# Reading a Helix-and-Loop Surface: An Antibody Against an HMA Domain

The target is an HMA domain-containing protein from Actinomycetota. HMA domains are small folds best known for binding metal ions. Nobody has made or tested any binder described here: the structures are computed, and so is every statement about binding.

Target sequence: MADLVTTRFTTTGMHCGSCSMLIQMSLEDIEGVESVLADNATGLTEVVYDPDLTNPGAIVHEIVKVGYGAEVAD

The starting design is an antibody Fv, a VH paired with a VL. Residues are numbered sequentially along each chain, not by an antibody scheme.

Starting design: VH: QVHLVQSGAEVKEPGSSVTVSCKASGGTSHMRIASWVRQAPGQGLEWMGGIDRIFGTTTSAQRFQGRVTFTADESTTTVYMDLSSLRSDDTAVYYCARRRRLDLDPEGTYTSEFLGSWGQGTLVTVSS VL: EIVMTQSPATLSLSSGERATLSCRASRSVDYGVAWYQQKPGQAPRLLIYDTSRLATGFSARFAGSGSGTEFTLTISSLQSEDSAIYYCQQIDESGIITFGQGTKVEIK

A model of the two together, with the target as the first chain:
């Protein structure tokens, strides 16, 4: 059983509910992602994932690929 | 747990069209990339194509180009496959499946894609 | 379009035996292979992804391996519930998916 990691991302360009929905749809299809909460009010995206199957860099790359900015928060 | 629920069985005349729907429910109810796979009685799996709702793009297997259309609804939960000019050899079970990917490379140089969740299948019978 | 050829067509074995299923690609597969199990009257179910990674809900008796054009699914100790048809699958650089024709595994 893998230990899950929670990482928060500052996401730029996510100004509406449909924007946060696109980010959620894209990240939810990555194997190992257990949950995604993209909050357009705060611009934060929280991802719970299996670090053996994905990582923050791959998640940032995916957010950028669908048209938004992203970096790890903290 | 994500469940893909497809529309019910259909009996069609040759030359007509069929639309099969596929709805995601449970767990994550959004569906970005869907694939459609059919299986004629006693035969193997045949990929037909699919849709990526984020980019609005469709891909079709060469043998179905011109006859198959993939669409997605505004609610993000439902996708459709329309097959036209039906023939008796289109009799098959039609499956929808959610395409997923393994993404370990932050530079984006390698991903592995596969069909993680499958609908229950829809039997389409084209009368002879 | 990459053609995936599976062998044997049917594999009849006794319970407890080791099953070896082969999948050969017409050209190099660069993005991994998936394997699916399908029992009668059911939809296919993901078994192996990225060549060797076991899907949730399957026993470690199932193992995948291979690279390039040659891929293998092994069942280390065949159980009665493993009777099914097994399909390999690849996706190419253009997003085109092809399946092997299937290997039927049955218990004597």
């Amino acid at each position: 059983m893998a230990d899950l990691v929670t990482t928060r991302f500052t996401t730029t360009g996510m100004h509406c509910g449909s924007c946060s929905m696109l980010i959620q749809m894209s990240l939810e299809d990555i194997e190992g992602v257990e949950s995604v909460l993209a909050d357009n009010a705060t611009g934060l995206t929280e991802v719970v994932y299996d670090p053996d199957l994905t990582n923050p860099g791959a998640i940032v790359h995916e957010i950028v690929k669908v048209g938004y900015g992203a970096e790890v928060a903290d | 747990q994500v469940h893909l629920v497809q529309s019910g069985a259909e009996v069609k005349e040759p030359g007509s069209s069929v639309t099969v729907s596929c709805k995601a429910s449970g767990g994550t109810s959004h569906m970005r990339i869907a694939s459609w796979v059919r299986q004629a009685p006693g035969q193997g799996l045949e990929w037909m194509g699919g849709i990526d709702r984020i980019f609005g793009t469709t891909t079709s297997a060469q043998r179905f180009q011109g006859r198959v259309t993939f669409t997605a609804d505004e609610s993000t939960t439902t996708v459709y496959m329309d097959l036209s000019s039906l023939r008796s050899d289109d009799t098959a079970v039609y499956y929808c499946a959610r395409r997923r990917r393994l993404d370990l490379d932050p530079e984006g140089t390698y991903t592995s894609e596969f069909l993680g969740s499958w609908g229950q299948g829809t039997l389409v019978t084209v009368s002879s | 379009e990459i053609v995936m050829t599976q062998s044997p067509a049917t594999l009849s074995l006794s319970s407890g035996e080791r099953a070896t299923l082969s999948c050969r690609a017409s050209r190099s597969v660069d993005y991994g292979v998936a394997w699916y199990q399908q029992k009668p009257g059911q939809a296919p179910r993901l078994l192996i992804y990225d060549t060797s990674r076991l899907a949730t809900g399957f026993s470690a008796r199932f193992a995948g391996s291979g690279s390039g054009t040659e891929f293998t699914l092994t069942i280390s100790s065949l159980q009665s519930e493993d009777s099914a048809i097994y399909y390999c699958q690849q996706i190419d650089e253009s997003g085109i998916i092809t399946f092997g024709q299937g290997t039927k595994v049955e218990i004597k």

In the starting model, VH does most of the work. Its first two CDRs sit over a greasy patch on the target's helices, where H30, R32 and R53 rest against M25, and I54 and F55 reach V66. The third CDR runs along a loop rich in acidic residues. There R98 forms a salt bridge with target D29, R100 with E31 and R101 with E62, while L102 and L104 lie against L53. VL contributes little beyond Y49, which touches E31. This design is the first reference.

## 1. VH R98→V and L102→S, VL Y49→N

The candidate containing VH R98→V, VH L102→S and VL Y49→N is predicted to bind the target much more loosely. The reference stays. In it, R98 pairs with target D29 and hydrogen-bonds to the backbone of E28, L102 covers L53, and Y49 leans on E31. The model finds no reliable placement for the mutated candidate, so its new contacts cannot be read. The set removes a positive charge facing an acid, a greasy contact and an aromatic ring, which plausibly explains the drop, but the three cannot be separated.

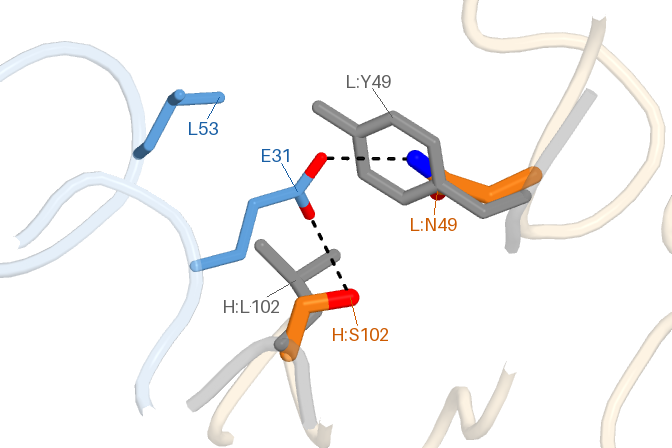
VH L102→S and VL Y49→N, with the old side chains in gray, the new ones in orange and target residues E31 and L53 in blue. Each close-up shows one of several predicted models, with close polar atoms joined by dashes; some don't hold up in repeat predictions, and the text doesn't count them.

## 2. VH R101→Y, P106→F and E107→F

In this model, VH R101→Y, P106→F and E107→F together render the binder less sticky toward the target. The reference stays. Y101 keeps much of what R101 does: the hydrogen bond to the backbone of target S26, the backbone pairing with D29 and E31, and contact with I30 and E62. However, a neutral hydrogen bond to E62 replaces the salt bridge. F106 and F107 find no stable partner, so P106's contact with G57 disappears. Elsewhere, VH Y110 gains hydrogen bonds to E62 and K65, while D103 and L104 lose their backbone bonds to T54 and N55. The lost charge pairing may contribute, though the shared result cannot be assigned to one mutation.

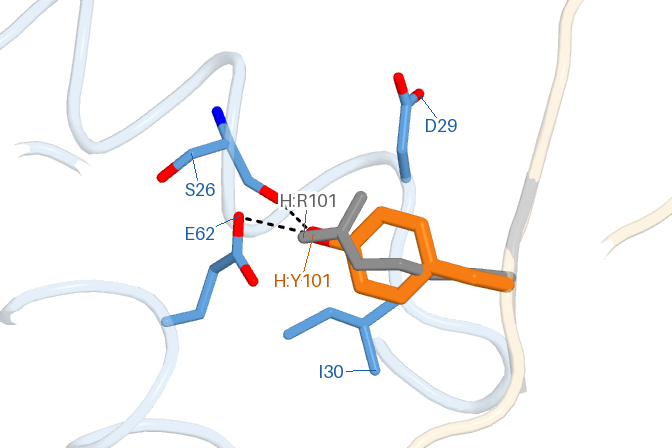
VH R101→Y beside target residues S26, D29, I30 and E62.

## 3. VH T28→V and E107→L, VL Y49→V

VH T28→V and E107→L with VL Y49→V in the binder: by prediction, likely a far poorer binder than the reference, which stays. T28 touches target E28 and Y49 touches E31; neither valine holds a stable contact. L107 does gain a backbone hydrogen bond to H61, where E107 only grazes that residue. Farther away, R53 and T76 of VH let go of M25. One reading is that valine, small and without a polar group, suits neither acidic neighbor, but the trio hides each mutation's share.

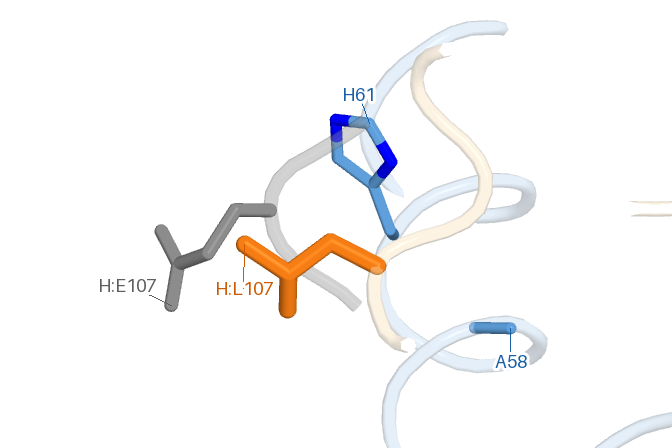
VH E107→L beside target residues A58 and H61.

## 4. VH R100→L

Scoring VH R100→L suggests poorer predicted binding to the target, and the reference stays. R100 forms a salt bridge with target E31, hydrogen-bonds to the backbone of E28 and I30, and lies along D29. L100 keeps only the contact with D29. Leucine has no charge or polar group to replace those bonds, which likely costs more here than the rearrangements nearby give back, such as a new contact between L102 and E31.

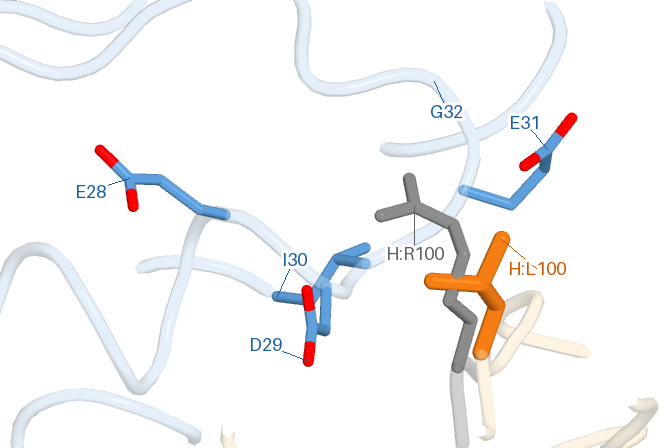
VH R100→L beside target residues E28, D29, I30, E31 and G32.

## 5. VH P106→V

What VH P106→V does, basically, is reduce predicted binding. The reference stays. Both proline and valine touch target G57, so the contacts at this position do not explain the result. The losses appear elsewhere: F55 leaves V66, R101 no longer lies against E62, and D103 drops its backbone bond to T54. Proline is the more rigid residue, so the swap may loosen the loop, but the model does not establish that.

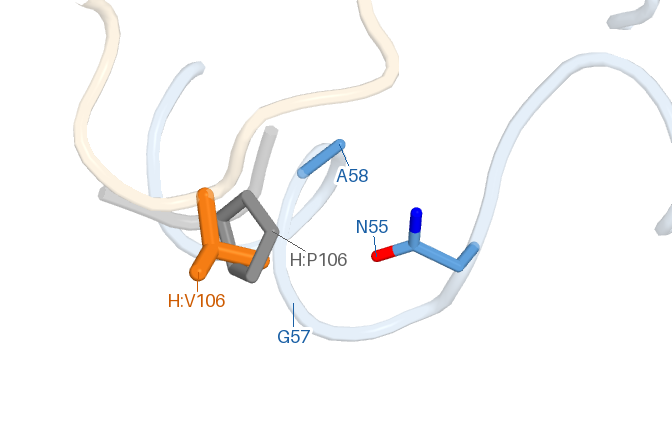
VH P106→V beside target residues N55, G57 and A58.

## 6. VH M31→K, R100→S and L104→F

VH M31→K, R100→S and L104→F / the target: strongly unfavorable, by prediction. The reference stays. Before the change, M31 only skims target M25, R100 holds E31 by charge, and L104 covers L53 while its backbone bonds to N55. The model gives no dependable placement afterward. Losing the positive charge at 100 is a plausible part of the problem, but the combination does not show how much each mutation matters.

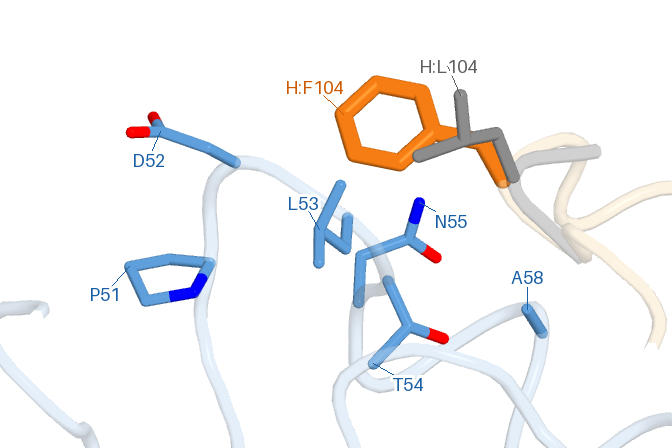
VH L104→F beside target residues P51, D52, L53, T54, N55 and A58.

## 7. VH D103→L

The candidate containing VH D103→L is predicted to bind the target more tightly, and it becomes the new reference. D103 sits against target A58 with its negative charge close to E62, which is also negative. L103 removes that clash of like charges and rests against I30, while its backbone keeps the hydrogen bond to T54. Swapping an unwelcome charge for a greasy side chain probably helps. The neighbors also shift: R101 picks up a salt bridge with D29 as R98 gives one up.

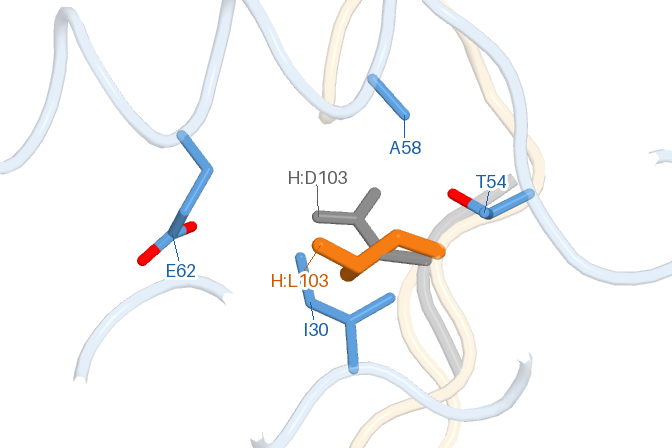
VH D103→L beside target residues I30, T54, A58 and E62.

## 8. VH L102→M

In this model, VH L102→M renders the binder less sticky toward the target, and the reference stays. The contacts do not explain why. L102 lies against target L53; M102 does too, and adds E31. VL R53 even gains a contact with L53. Methionine is more flexible than leucine, which may carry a cost that a contact list does not show.

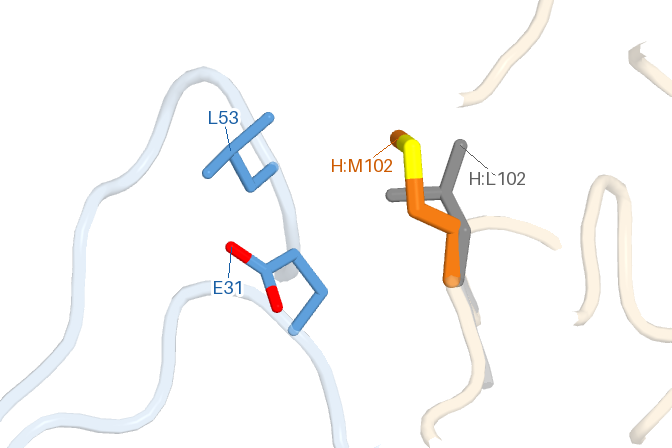
VH L102→M beside target residues E31 and L53.

## 9. VH E107→R

VH E107→R in the binder: predicted to be about on par with the reference, which stays. Residue 107 meets target H61 through a backbone hydrogen bond, and that bond is present with either side chain. This likely explains why even a reversal of charge matters so little.

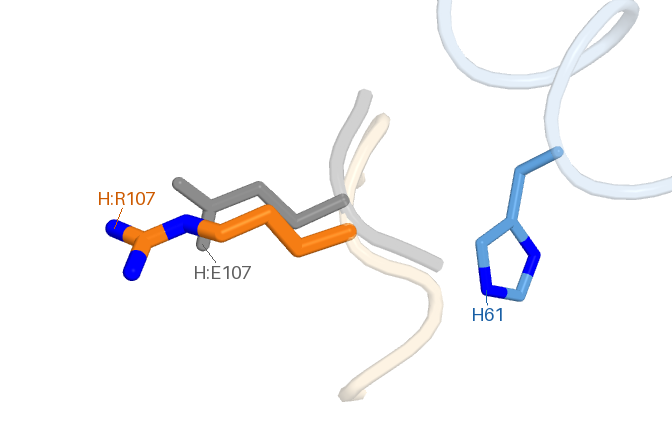
VH E107→R beside target residue H61.

## 10. VH I54→V

Scoring VH I54→V suggests essentially unchanged predicted binding to the target. The reference stays. I54 reaches target L22, M25, S26 and V66; the shorter V54 keeps L22 and V66. Both side chains are greasy, and that shared character appears to be enough here.

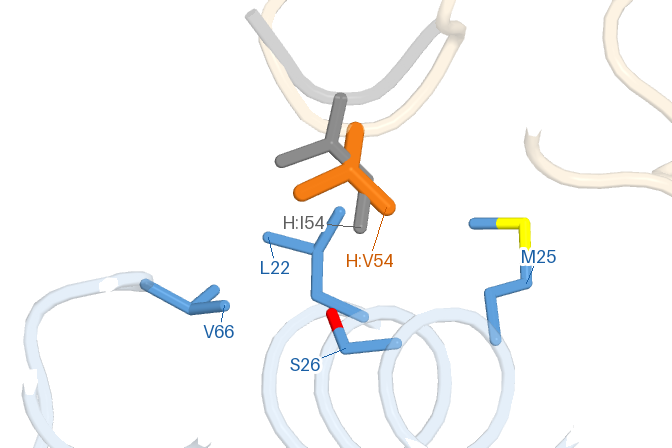
VH I54→V beside target residues L22, M25, S26 and V66.

## 11. VH R100→K and L103→F, VL R53→L

What VH R100→K and L103→F with VL R53→L do, basically, is reduce predicted binding. The reference stays. K100 keeps the salt bridge with target E31 but loses R100's hydrogen bonds to the backbone of E28 and I30. F103 touches I30 and A58 but gives up the backbone bond to T54. VL L53 grazes target L53, much as the arginine did. The lost hydrogen bonds may outweigh the added bulk, though no single mutation can be blamed.

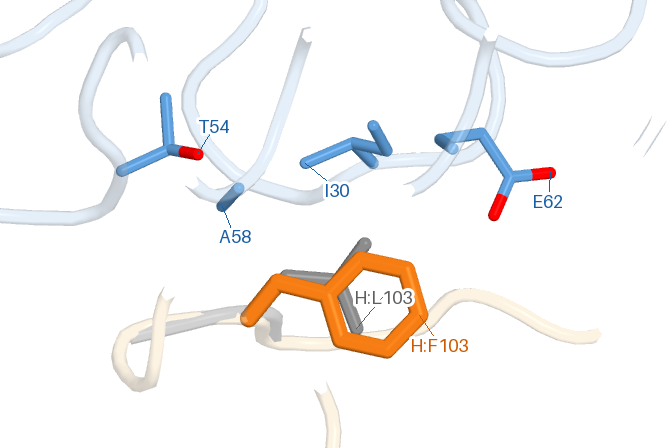
VH L103→F beside target residues I30, T54, A58 and E62.

## 12. VH R100→L and L104→I, VL R53→Y

VH R100→L and L104→I with VL R53→Y / the target: favorable, by prediction. This candidate becomes the new reference. L100 again keeps only D29 and gives up the salt bridge with E31. I104 retains the backbone bond to N55 but no longer rests against L53. VL Y53, by contrast, settles onto target L53, which the arginine only grazed. Around them, R98 regains its salt bridge with D29, R32 gains a backbone bond to D29, and L103 reaches E62. The aromatic contact from VL may help offset what R100 gives up, but the trio does not isolate it.

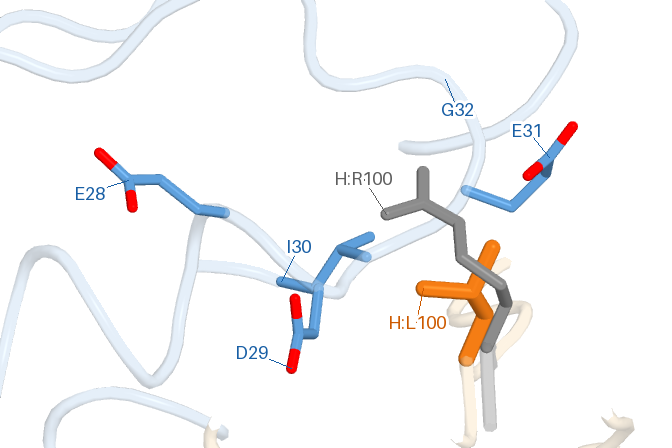
VH R100→L beside target residues E28, D29, I30, E31 and G32.

## 13. VH I54→T

The candidate containing VH I54→T is predicted to bind the target more loosely, and the reference stays. I54 lies against target S26 and V66; T54 touches L22 and V66, so contact is not lost outright. Threonine is about valine's size but carries a polar hydroxyl, which likely fits this greasy patch less well.

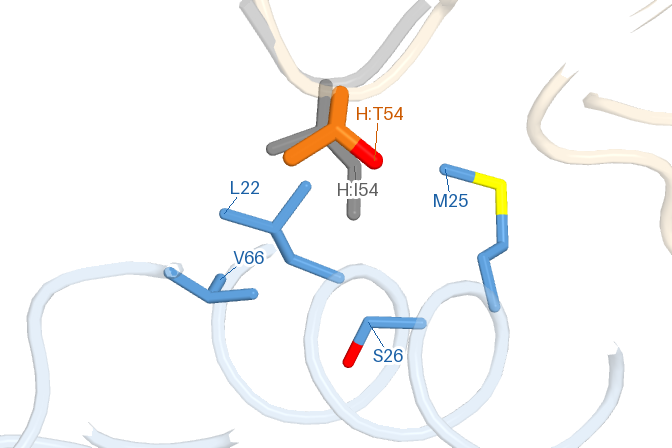
VH I54→T beside target residues L22, M25, S26 and V66.

## 14. VH R32→W

In this model, VH R32→W renders the binder far less sticky toward the target. The reference stays. R32 rests against target M25, forms a salt bridge with E62 and makes a backbone hydrogen bond to D29. The model offers no trustworthy placement for W32. Tryptophan is large but uncharged, so it cannot replace the salt bridge, a likely part of the loss.

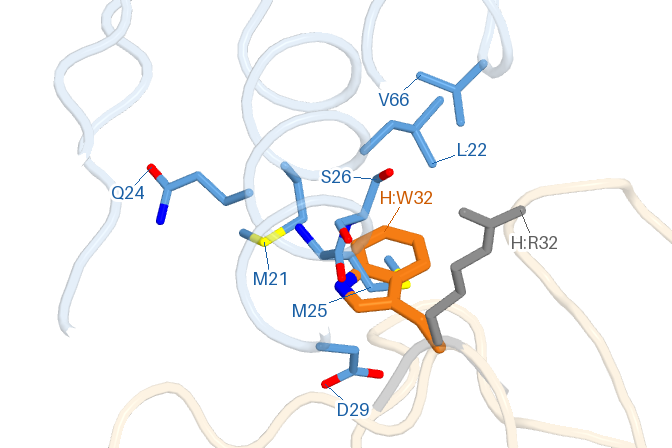
VH R32→W, laid onto the earlier design's pose, beside target residues M21, L22, Q24, M25, S26, D29 and V66.

## 15. VH L103→N

VH L103→N in the binder: by prediction, likely a poorer binder than the reference, which stays. N103 keeps the backbone bond to target T54 and adds a hydrogen bond to E62, but abandons the contact with I30. The new polar bond apparently does not repay the lost greasy contact.

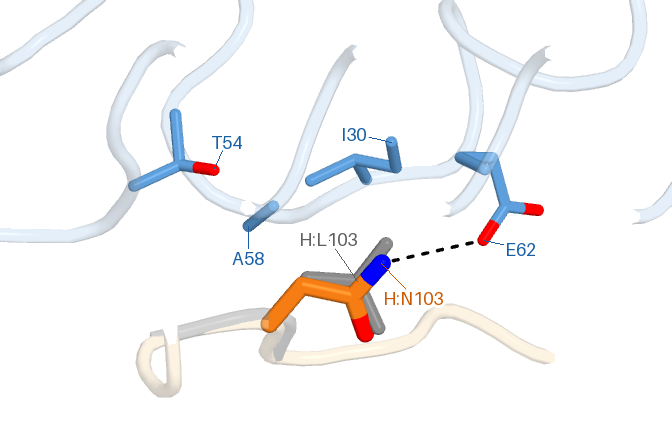
VH L103→N beside target residues I30, T54, A58 and E62.

## 16. VH R32→K

Scoring VH R32→K suggests much poorer predicted binding to the target, and the reference stays. Lysine keeps the positive charge and the backbone bond to target D29, yet loses both the contact with M25 and the salt bridge with E62. Charge alone, it seems, is not enough at this position.

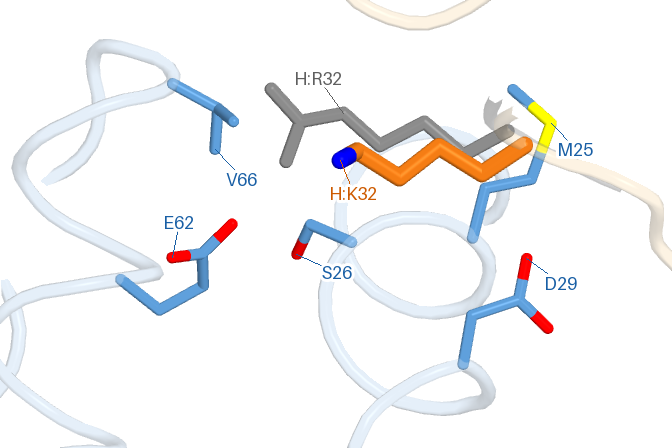
VH R32→K beside target residues M25, S26, D29, E62 and V66.

## The final design

The best design overall is the candidate from trial 12. It carries VH R100→L, D103→L and L104→I with VL R53→Y, and is predicted to bind far better than the starting design.

Final design: VH: QVHLVQSGAEVKEPGSSVTVSCKASGGTSHMRIASWVRQAPGQGLEWMGGIDRIFGTTTSAQRFQGRVTFTADESTTTVYMDLSSLRSDDTAVYYCARRLRLLIDPEGTYTSEFLGSWGQGTLVTVSS VL: EIVMTQSPATLSLSSGERATLSCRASRSVDYGVAWYQQKPGQAPRLLIYDTSYLATGFSARFAGSGSGTEFTLTISSLQSEDSAIYYCQQIDESGIITFGQGTKVEIK

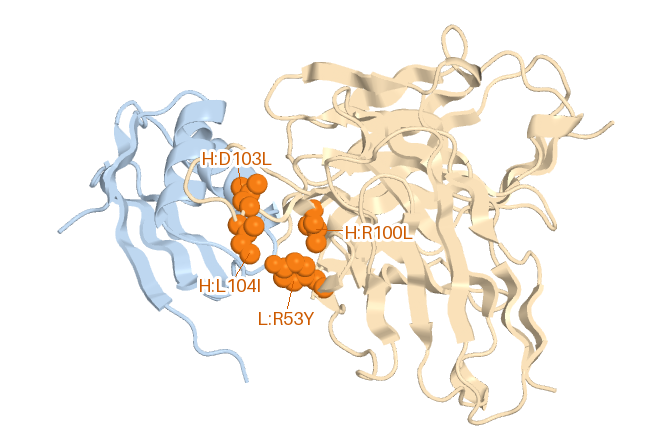
The whole final complex, with the target in pale blue, the binder in pale orange and the side chains that differ from the start as orange spheres.

## What this target wants from a binder

The predictions favor arginine at VH 32, where it can touch M25 and pair with E62 at once; neither tryptophan nor lysine substitutes for it. At VH 54 they favor a greasy, branched side chain: isoleucine and valine rank about equally, and threonine falls behind.

At VH 103, leucine is the best choice tried. Aspartate puts a negative charge near E62, and asparagine loses the greasy contact. Phenylalanine also appears in a weaker candidate, but only alongside other mutations. Leucine at VH 102 is favored over methionine, and proline at VH 106 over valine, though the contacts explain neither preference well.

The acidic stretch from E28 to E31, together with E62, suits positive side chains. R98 and R101 keep that role in the final design, though replacements there were tried only in combinations. Position 100 is less clear: losing its arginine hurts in the starting design, yet leucine belongs to the final one, alongside VL Y53 resting on target L53. Whether that tyrosine makes the difference remains open.

VH 107 tolerates arginine, since its backbone makes the contact. The main things to avoid are negative charge beside E62, polar side chains over the greasy patch, and any replacement of R32 that gives up its double role.